# Side-chain swaps in a nanobody directed at a PadR-like regulator

The surface covered by the nanobody lay on a PadR-like family transcriptional regulator from Eubacteriales, and spanned a pair of strands with their neighbouring helices and loops. All structures and binding outcomes described here were computed, not measured. Residues are numbered sequentially along each chain, without an antibody numbering scheme.

Target sequence: MKGSFFCVDNYIGLRYNNITDSDISDGDLAVEVFILPESSERGALTEAVFYILLSLYTPMHGYGIMQNVSRLSGGRVNLGAGTLYGALNTLLEKSWIHALQTDKDSRKKEYVITPLGQTAAQAEMERLKELLENARQIIGGQLQ

Starting nanobody: EVQLVESGGGLVQAGGSLRLSCVASGIISSDSVLAWYRQPPGNERDWVATIVSDRTAYADSVKGRFTVSRDNAKNTLYLQMNSLEPEDTATYYCWDNKNSIWGQGTLVTVSS

In silico complex, binder last:
Amino acid sequence: MKGSFFCVDNYIGLRYNNITDSDISDGDLAVEVFILPESSERGALTEAVFYILLSLYTPMHGYGIMQNVSRLSGGRVNLGAGTLYGALNTLLEKSWIHALQTDKDSRKKEYVITPLGQTAAQAEMERLKELLENARQIIGGQLQ
Amino acid sequence: EVQLVESGGGLVQAGGSLRLSCVASGIISSDSVLAWYRQPPGNERDWVATIVSDRTAYADSVKGRFTVSRDNAKNTLYLQMNSLEPEDTATYYCWDNKNSIWGQGTLVTVSS
């Protein structure tokens, strides 16, 4: 079951699978989600995975990704090579990123985000916006 | 606002060649990530090729037969398809990473 969503079939949005189209009619995902509440769509992305995806809106090799994630996180996320390449392999299997061909030049392998990966990053951004909005209402006296 | 329009599709015999074009109506920077995807009848959209600056990447199924290129002065992305096979029959789409947009597609049919 590959992430059917509103829509365009596989581009979407497993991420919102807390969204239940409880009255799901048929393969429309916006709808479908709802068989297994959120097993395949469980997850918030970790901060590391999110920043890796965001870094790969620009083609980038592994060392560059590590530097970019550290910078975006203000130094809080410092990926070691093993953790980085484990995450990259997972993202490759999900087809959220592609490896750019380096056959002619093996000096460095670059990665780049795909449309499906962009959908995942956008879904995470929307999740974070919702969390922030709820937190602002509850924390209260500093509504901003 | 950027829009993408593909052209160049059509009917071609196996072994033949076609060149697809994708013209952008807005500004596409030279470092934009542009790609071709294809959707065979009844199937999901599959990646074909990506180009960014002077680097390219290809799906294994098309390596050696297809070449992606771009002409920045014309805001145009190209896909040269050689040695076409019936399995290459699909609607071909271009995609622009920066603006997260797809073209409307151009149909390629490869007959035996």

At the outset, the binder's CDR2 lay along the target's P59, L100, Q101 and E110, while V33 in CDR1 touched target P59 and V112. CDR3 met the target's Y57, T114, P115 and Q118. The framework contributed Y37 and W102 against target P115, W47 against H98, and K63 against Q101. Each design was built from, and compared with, the current lead, initially this starting nanobody.

## 1. V33I + S100Y

The swaps V33I + S100Y improved predicted binding, and this design became the current lead. In CDR1, the longer isoleucine kept valine's contact with target V112 but touched Y57 in place of P59. In CDR3, serine had hydrogen-bonded to target Q118, whereas tyrosine lay against Q118 and Q122 and hydrogen-bonded to Q122.

The binder shifted, separating its T50 from target L100 and costing its N97 side chain the hydrogen bonds to target Q118 and the Y57 backbone. The new contacts apparently outweighed these losses, although neither swap could be credited alone.

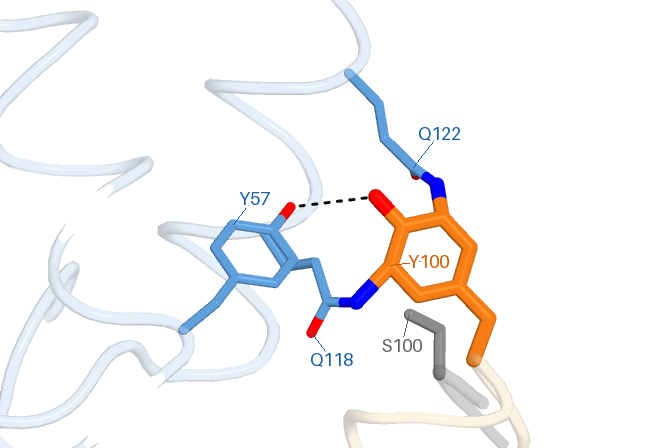
S100Y near target Y57, Q118 and Q122, with the old side chain in gray, the new in orange and target residues in blue. The close-ups each come from a single predicted structure, whose polar contacts are dashed; the text counts only contacts that most of the models share.

## 2. I33F + T56I

With I33F + T56I, the modelled interaction became much weaker, and the lead was kept. The binder could no longer be placed reliably. Its I33 had rested against target Y57 and V112, where a phenyl ring may have been too bulky. T56 in CDR2 had hydrogen-bonded to target Q101 backbone to backbone, so any harm from isoleucine there was probably indirect.

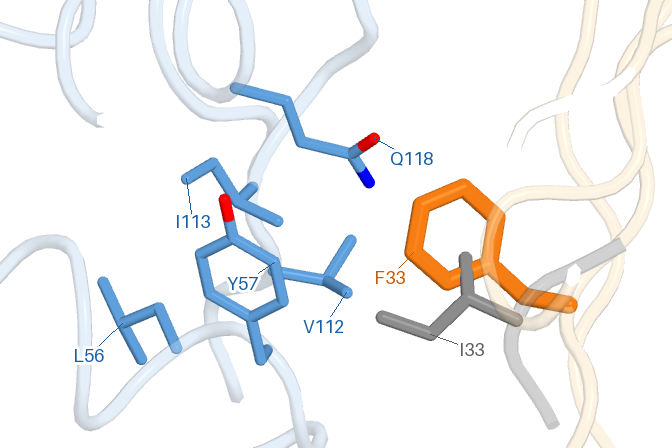
I33F with target L56, Y57, V112, I113 and Q118.

## 3. N97A

N97A, in CDR3, was predicted to bind worse and was not retained. Alanine preserved the backbone hydrogen bond to target Q118, the only contact asparagine made in this lead. The binder moved, however, and its Y100 gave up close packing with target Q122 while gaining P115. The asparagine may have helped to position the loop, but the contacts did not fully explain the decline.

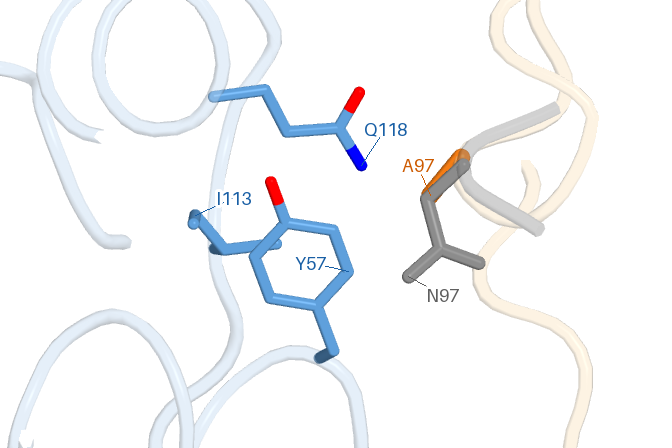
N97A beside target Y57, I113 and Q118.

## 4. Y100D

Y100D was expected to be a stronger binder, and it replaced the current lead. Aspartate gave up the ring's packing against target Q118 and Q122 but still hydrogen-bonded to Q122, as a carboxylate readily does with a glutamine amide. The pose adjusted, and the binder's N97 side chain recovered its hydrogen bond to target Q118. A compact polar residue thus seemed to suit this helix better than an aromatic one, perhaps by leaving its neighbour room to bond.

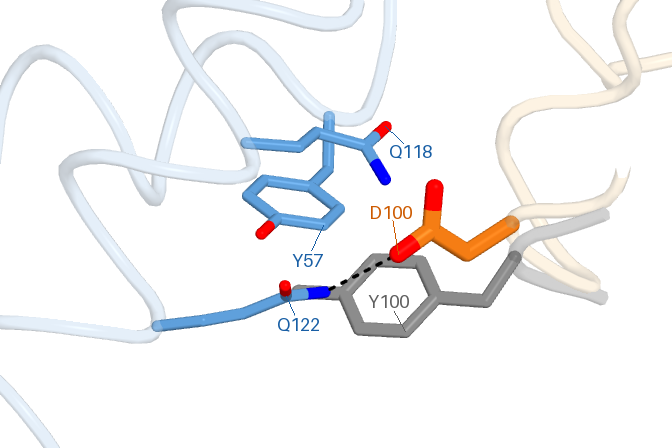
Y100D near target Y57, Q118 and Q122.

## 5. N97G

Predicted binding was reduced by N97G, and the lead stood. In the current lead, the binder's N97 side chain hydrogen-bonded to target Q118 and the backbone of Y57. Glycine, in a shifted pose, kept only the main-chain bond to Q118. Loss of the amide was the likely cause, possibly compounded by a more flexible loop.

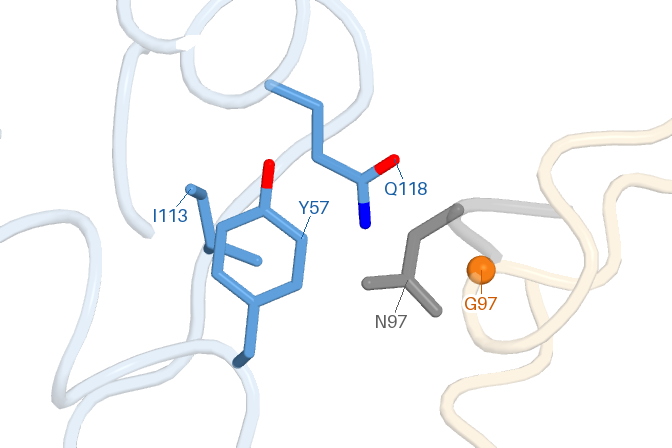
N97G with target Y57, I113 and Q118.

## 6. N97F

N97F was expected to hurt binding severely and was discarded. No dependable arrangement of the complex emerged. Phenylalanine could not reproduce the amide's hydrogen bonds to target Y57 and Q118, and its ring may also have crowded the site.

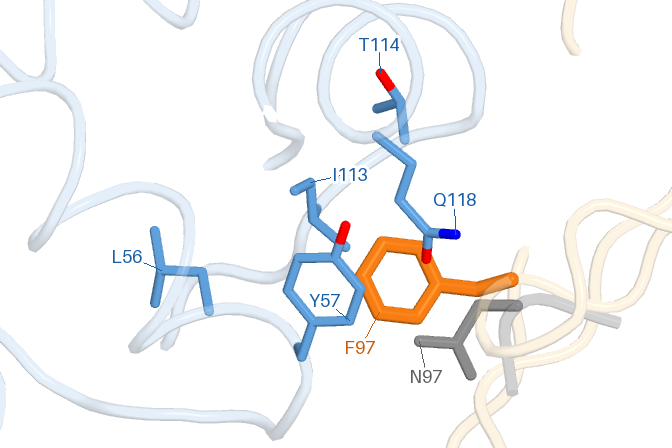
N97F laid onto the earlier design's pose, among target L56, Y57, I113, T114 and Q118.

## 7. Y58F + W95L

Combining Y58F + W95L made the modelled interaction far weaker, so neither swap was kept. Y58 in CDR2 had only grazed target Q101, and phenylalanine made no consistent contact. W95 in CDR3 had spread across target T114, P115 and Q118, whereas leucine reached only P115.

As the binder shifted, its N97 came against target P115 but lost the side-chain bond to Q118. Binder D100 also let go of target Q122, and W102 left P115. Removal of the broad indole was the more plausible cause, though it was not tested alone.

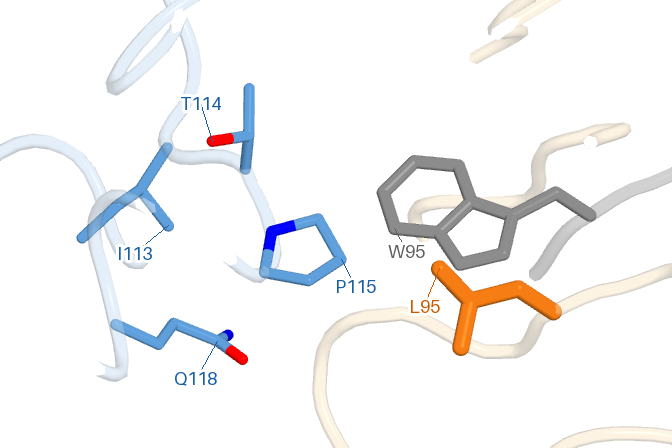
W95L beside target I113, T114, P115 and Q118.

## 8. I33V + R55F

The I33V + R55F design was predicted to bind far worse and was set aside. Its position on the target was uncertain. R55 in CDR2 had lain along target P59, L100 and E110 and formed a salt bridge with E110, which phenylalanine could not do. Valine shortened the side chain facing target Y57 and V112, but the starting nanobody had accommodated it, making the loss of arginine the stronger suspect.

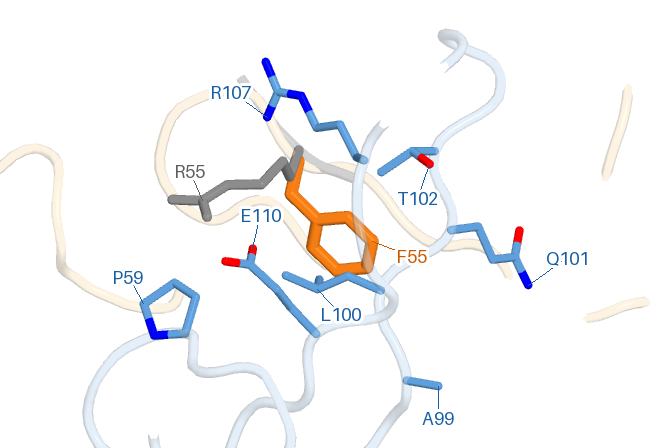
R55F laid onto the earlier design's pose, with target P59, L100, Q101, R107 and E110 among the residues drawn.

## 9. I33L + T56V

For I33L + T56V, predicted binding was sharply reduced, and the lead remained. The modelling did not settle on a trustworthy complex. Leucine branches differently from isoleucine and may have fitted target Y57 and V112 less well. Valine matched threonine's shape but removed the hydroxyl beside the backbone bond to target Q101. As in design 2, the effects of the two positions could not be separated.

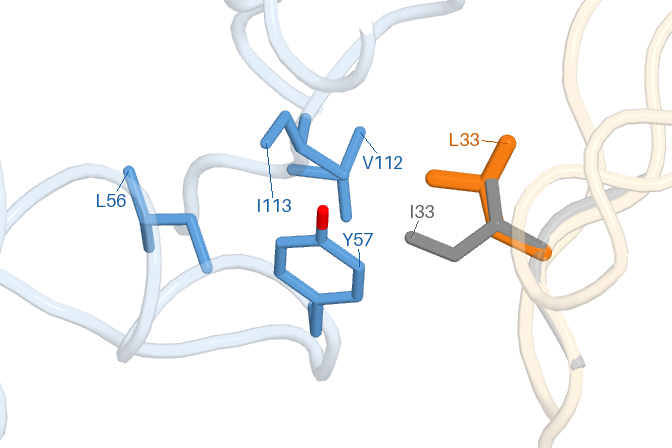
I33L laid onto the earlier design's pose, near target L56, Y57, V112 and I113.

## 10. R55T + A57I

R55T + A57I, both in CDR2, gave what was expected to be a much weaker binder and went no further. No reliable binding geometry was found. Threonine had neither the charge nor the reach of arginine for target E110, while isoleucine added bulk where the binder's A57 had touched target L100. Either change could have dislodged the loop.

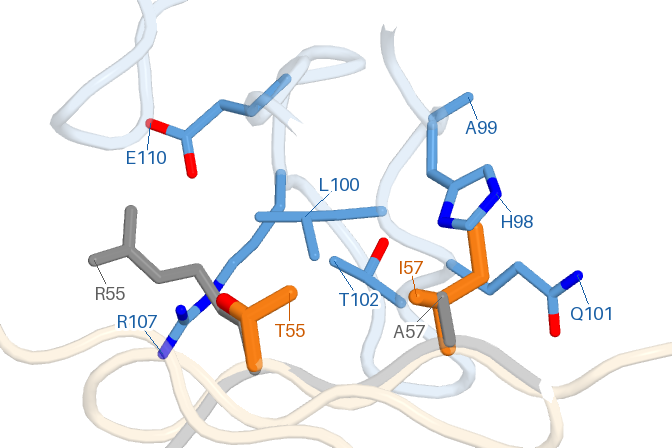
R55T + A57I laid onto the earlier design's pose, with target residues including H98, L100, Q101 and E110.

## 11. N97I + D100S

The modelled interaction weakened greatly with N97I + D100S, and the pair was dropped. Isoleucine kept the backbone bond to target Q118 but exchanged the amide's hydrogen bonds for nonpolar contact with Y57 and I113. Serine bonded to target Q118 instead of Q122.

The binder's I33 gained target P59 as the pose moved, but CDR2 loosened: V52 left target L100, R55 no longer lay closely against E110, and T56 lost its backbone bond to Q101. Changes in CDR3 thus appeared able to disturb the other side of the interface.

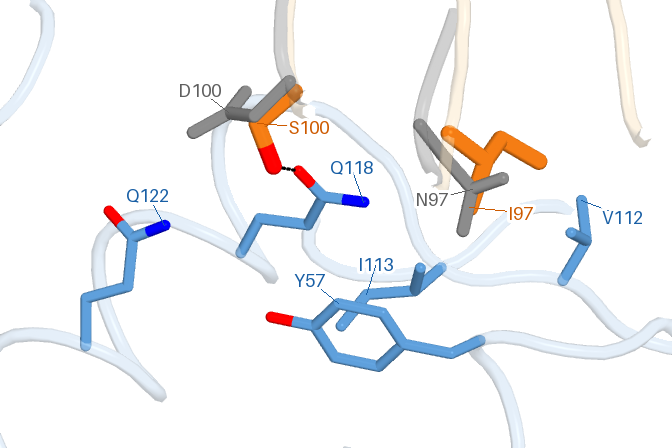
N97I + D100S with target Y57, V112, I113, Q118 and Q122.

## 12. N97P

N97P was predicted to bind much worse and did not displace the lead. The binder's placement became unreliable. Proline lacks both the side-chain amide that had bonded to target Y57 and Q118 and a backbone NH, and its ring may have distorted CDR3.

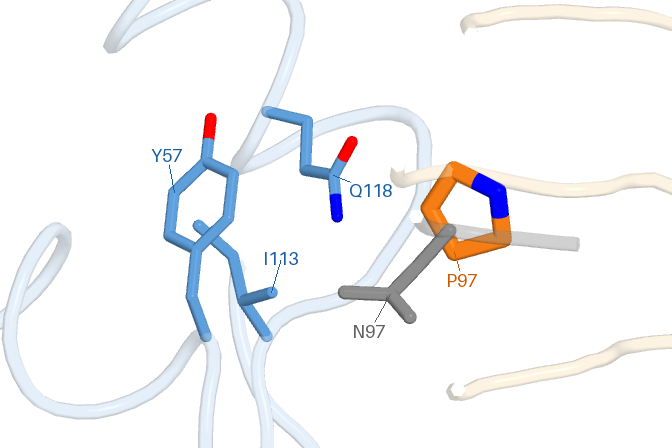
N97P near target Y57, I113 and Q118.

## 13. I33V + N97D

Together, I33V + N97D were expected to hurt binding badly, and the lead was retained. No well-defined complex was obtained. Aspartate resembles asparagine in shape, but it is charged and cannot donate a side-chain hydrogen bond, which would matter opposite the backbone carbonyl of target Y57. Trimming the binder's I33, which also touched Y57, may have contributed.

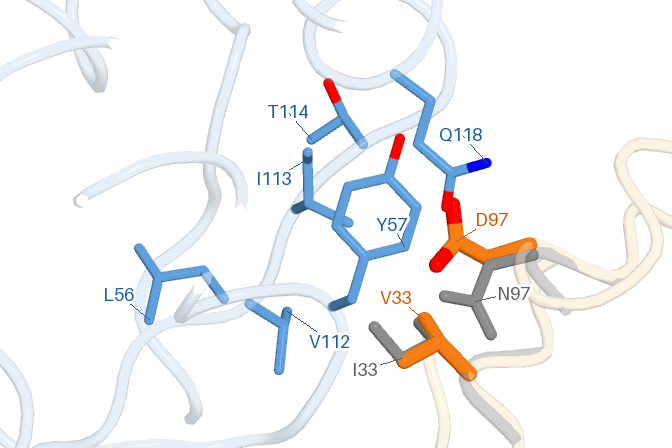
I33V + N97D laid onto the earlier design's pose, among target L56, Y57, V112, I113, T114 and Q118.

## 14. A57I + Y58E

A57I + Y58E reduced predicted binding and was not carried forward. Isoleucine touched target L100 as alanine had, while glutamate did not sustain tyrosine's marginal contact with target Q101. In the shifted pose, the binder's R55 lost its packing against target E110, and T56 its backbone bond to Q101. Because a complex was still modelled with isoleucine here, R55T probably contributed to the larger decline in design 10.

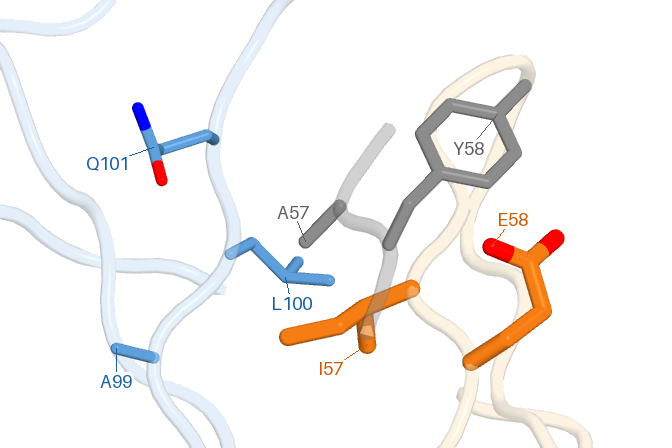
A57I + Y58E beside target A99, L100 and Q101.

## 15. N97K

With N97K, predicted binding fell steeply, and the lead was unchanged. The binder could not be located on the target with any certainty. Lysine can donate hydrogen bonds, but its long, charged side chain was probably ill suited to bridging target Y57 and Q118 as the short, neutral amide had.

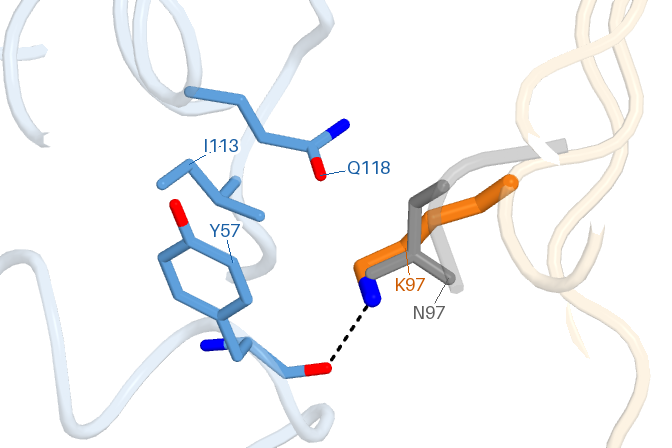
N97K with target Y57, I113 and Q118.

## 16. A57V

A57V was expected to be a weaker binder and was not adopted. Valine still touched target L100, but the binder shifted, again losing the packing of R55 against target E110 and the backbone bond from T56 to target Q101. Since this swap alone reproduced the losses of design 14, a branched side chain here probably held CDR2 away from the target.

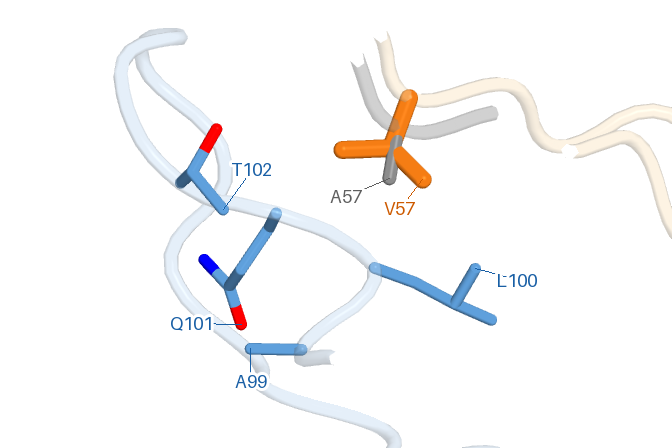
A57V near target A99, L100, Q101 and T102.

## The best design and what the target favored

The best overall was design 4, which differed from the start by V33I + S100D. It was predicted to bind far better than the starting nanobody, although its modelled interface was only moderately confident.

Final nanobody: EVQLVESGGGLVQAGGSLRLSCVASGIISSDSILAWYRQPPGNERDWVATIVSDRTAYADSVKGRFTVSRDNAKNTLYLQMNSLEPEDTATYYCWDNKNDIWGQGTLVTVSS

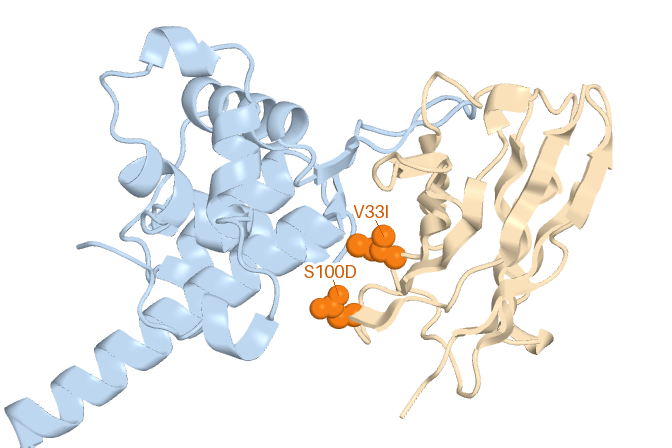
The final complex, with the target in pale blue, the binder in pale orange and side chains that differ from the start as orange spheres.

In CDR3, the predictions favored a short, neutral amide at binder position 97, bridging target Q118 and the Y57 backbone, and an aspartate at 100 bonding to target Q122. Every replacement of N97, alone or paired, lowered predicted binding. The aromatic W95 covered the target's T114, P115 and Q118, supported by framework Y37 and W102 on P115 and W47 on H98, though these framework residues were never varied.

In CDR2, the favored arrangement had R55 paired with target E110, the T56 backbone bonded to target Q101, V52 against target P59 and L100, and a small alanine at 57 beside L100. In CDR1, isoleucine at 33 fitted against target Y57 and V112. The evidence for binder positions 33, 55, 56 and 95 came only from paired swaps and was correspondingly less certain. The predictions argued most clearly against replacing N97 or adding branched bulk at binder position 57, and more tentatively against removing the charge of R55 or the ring of W95.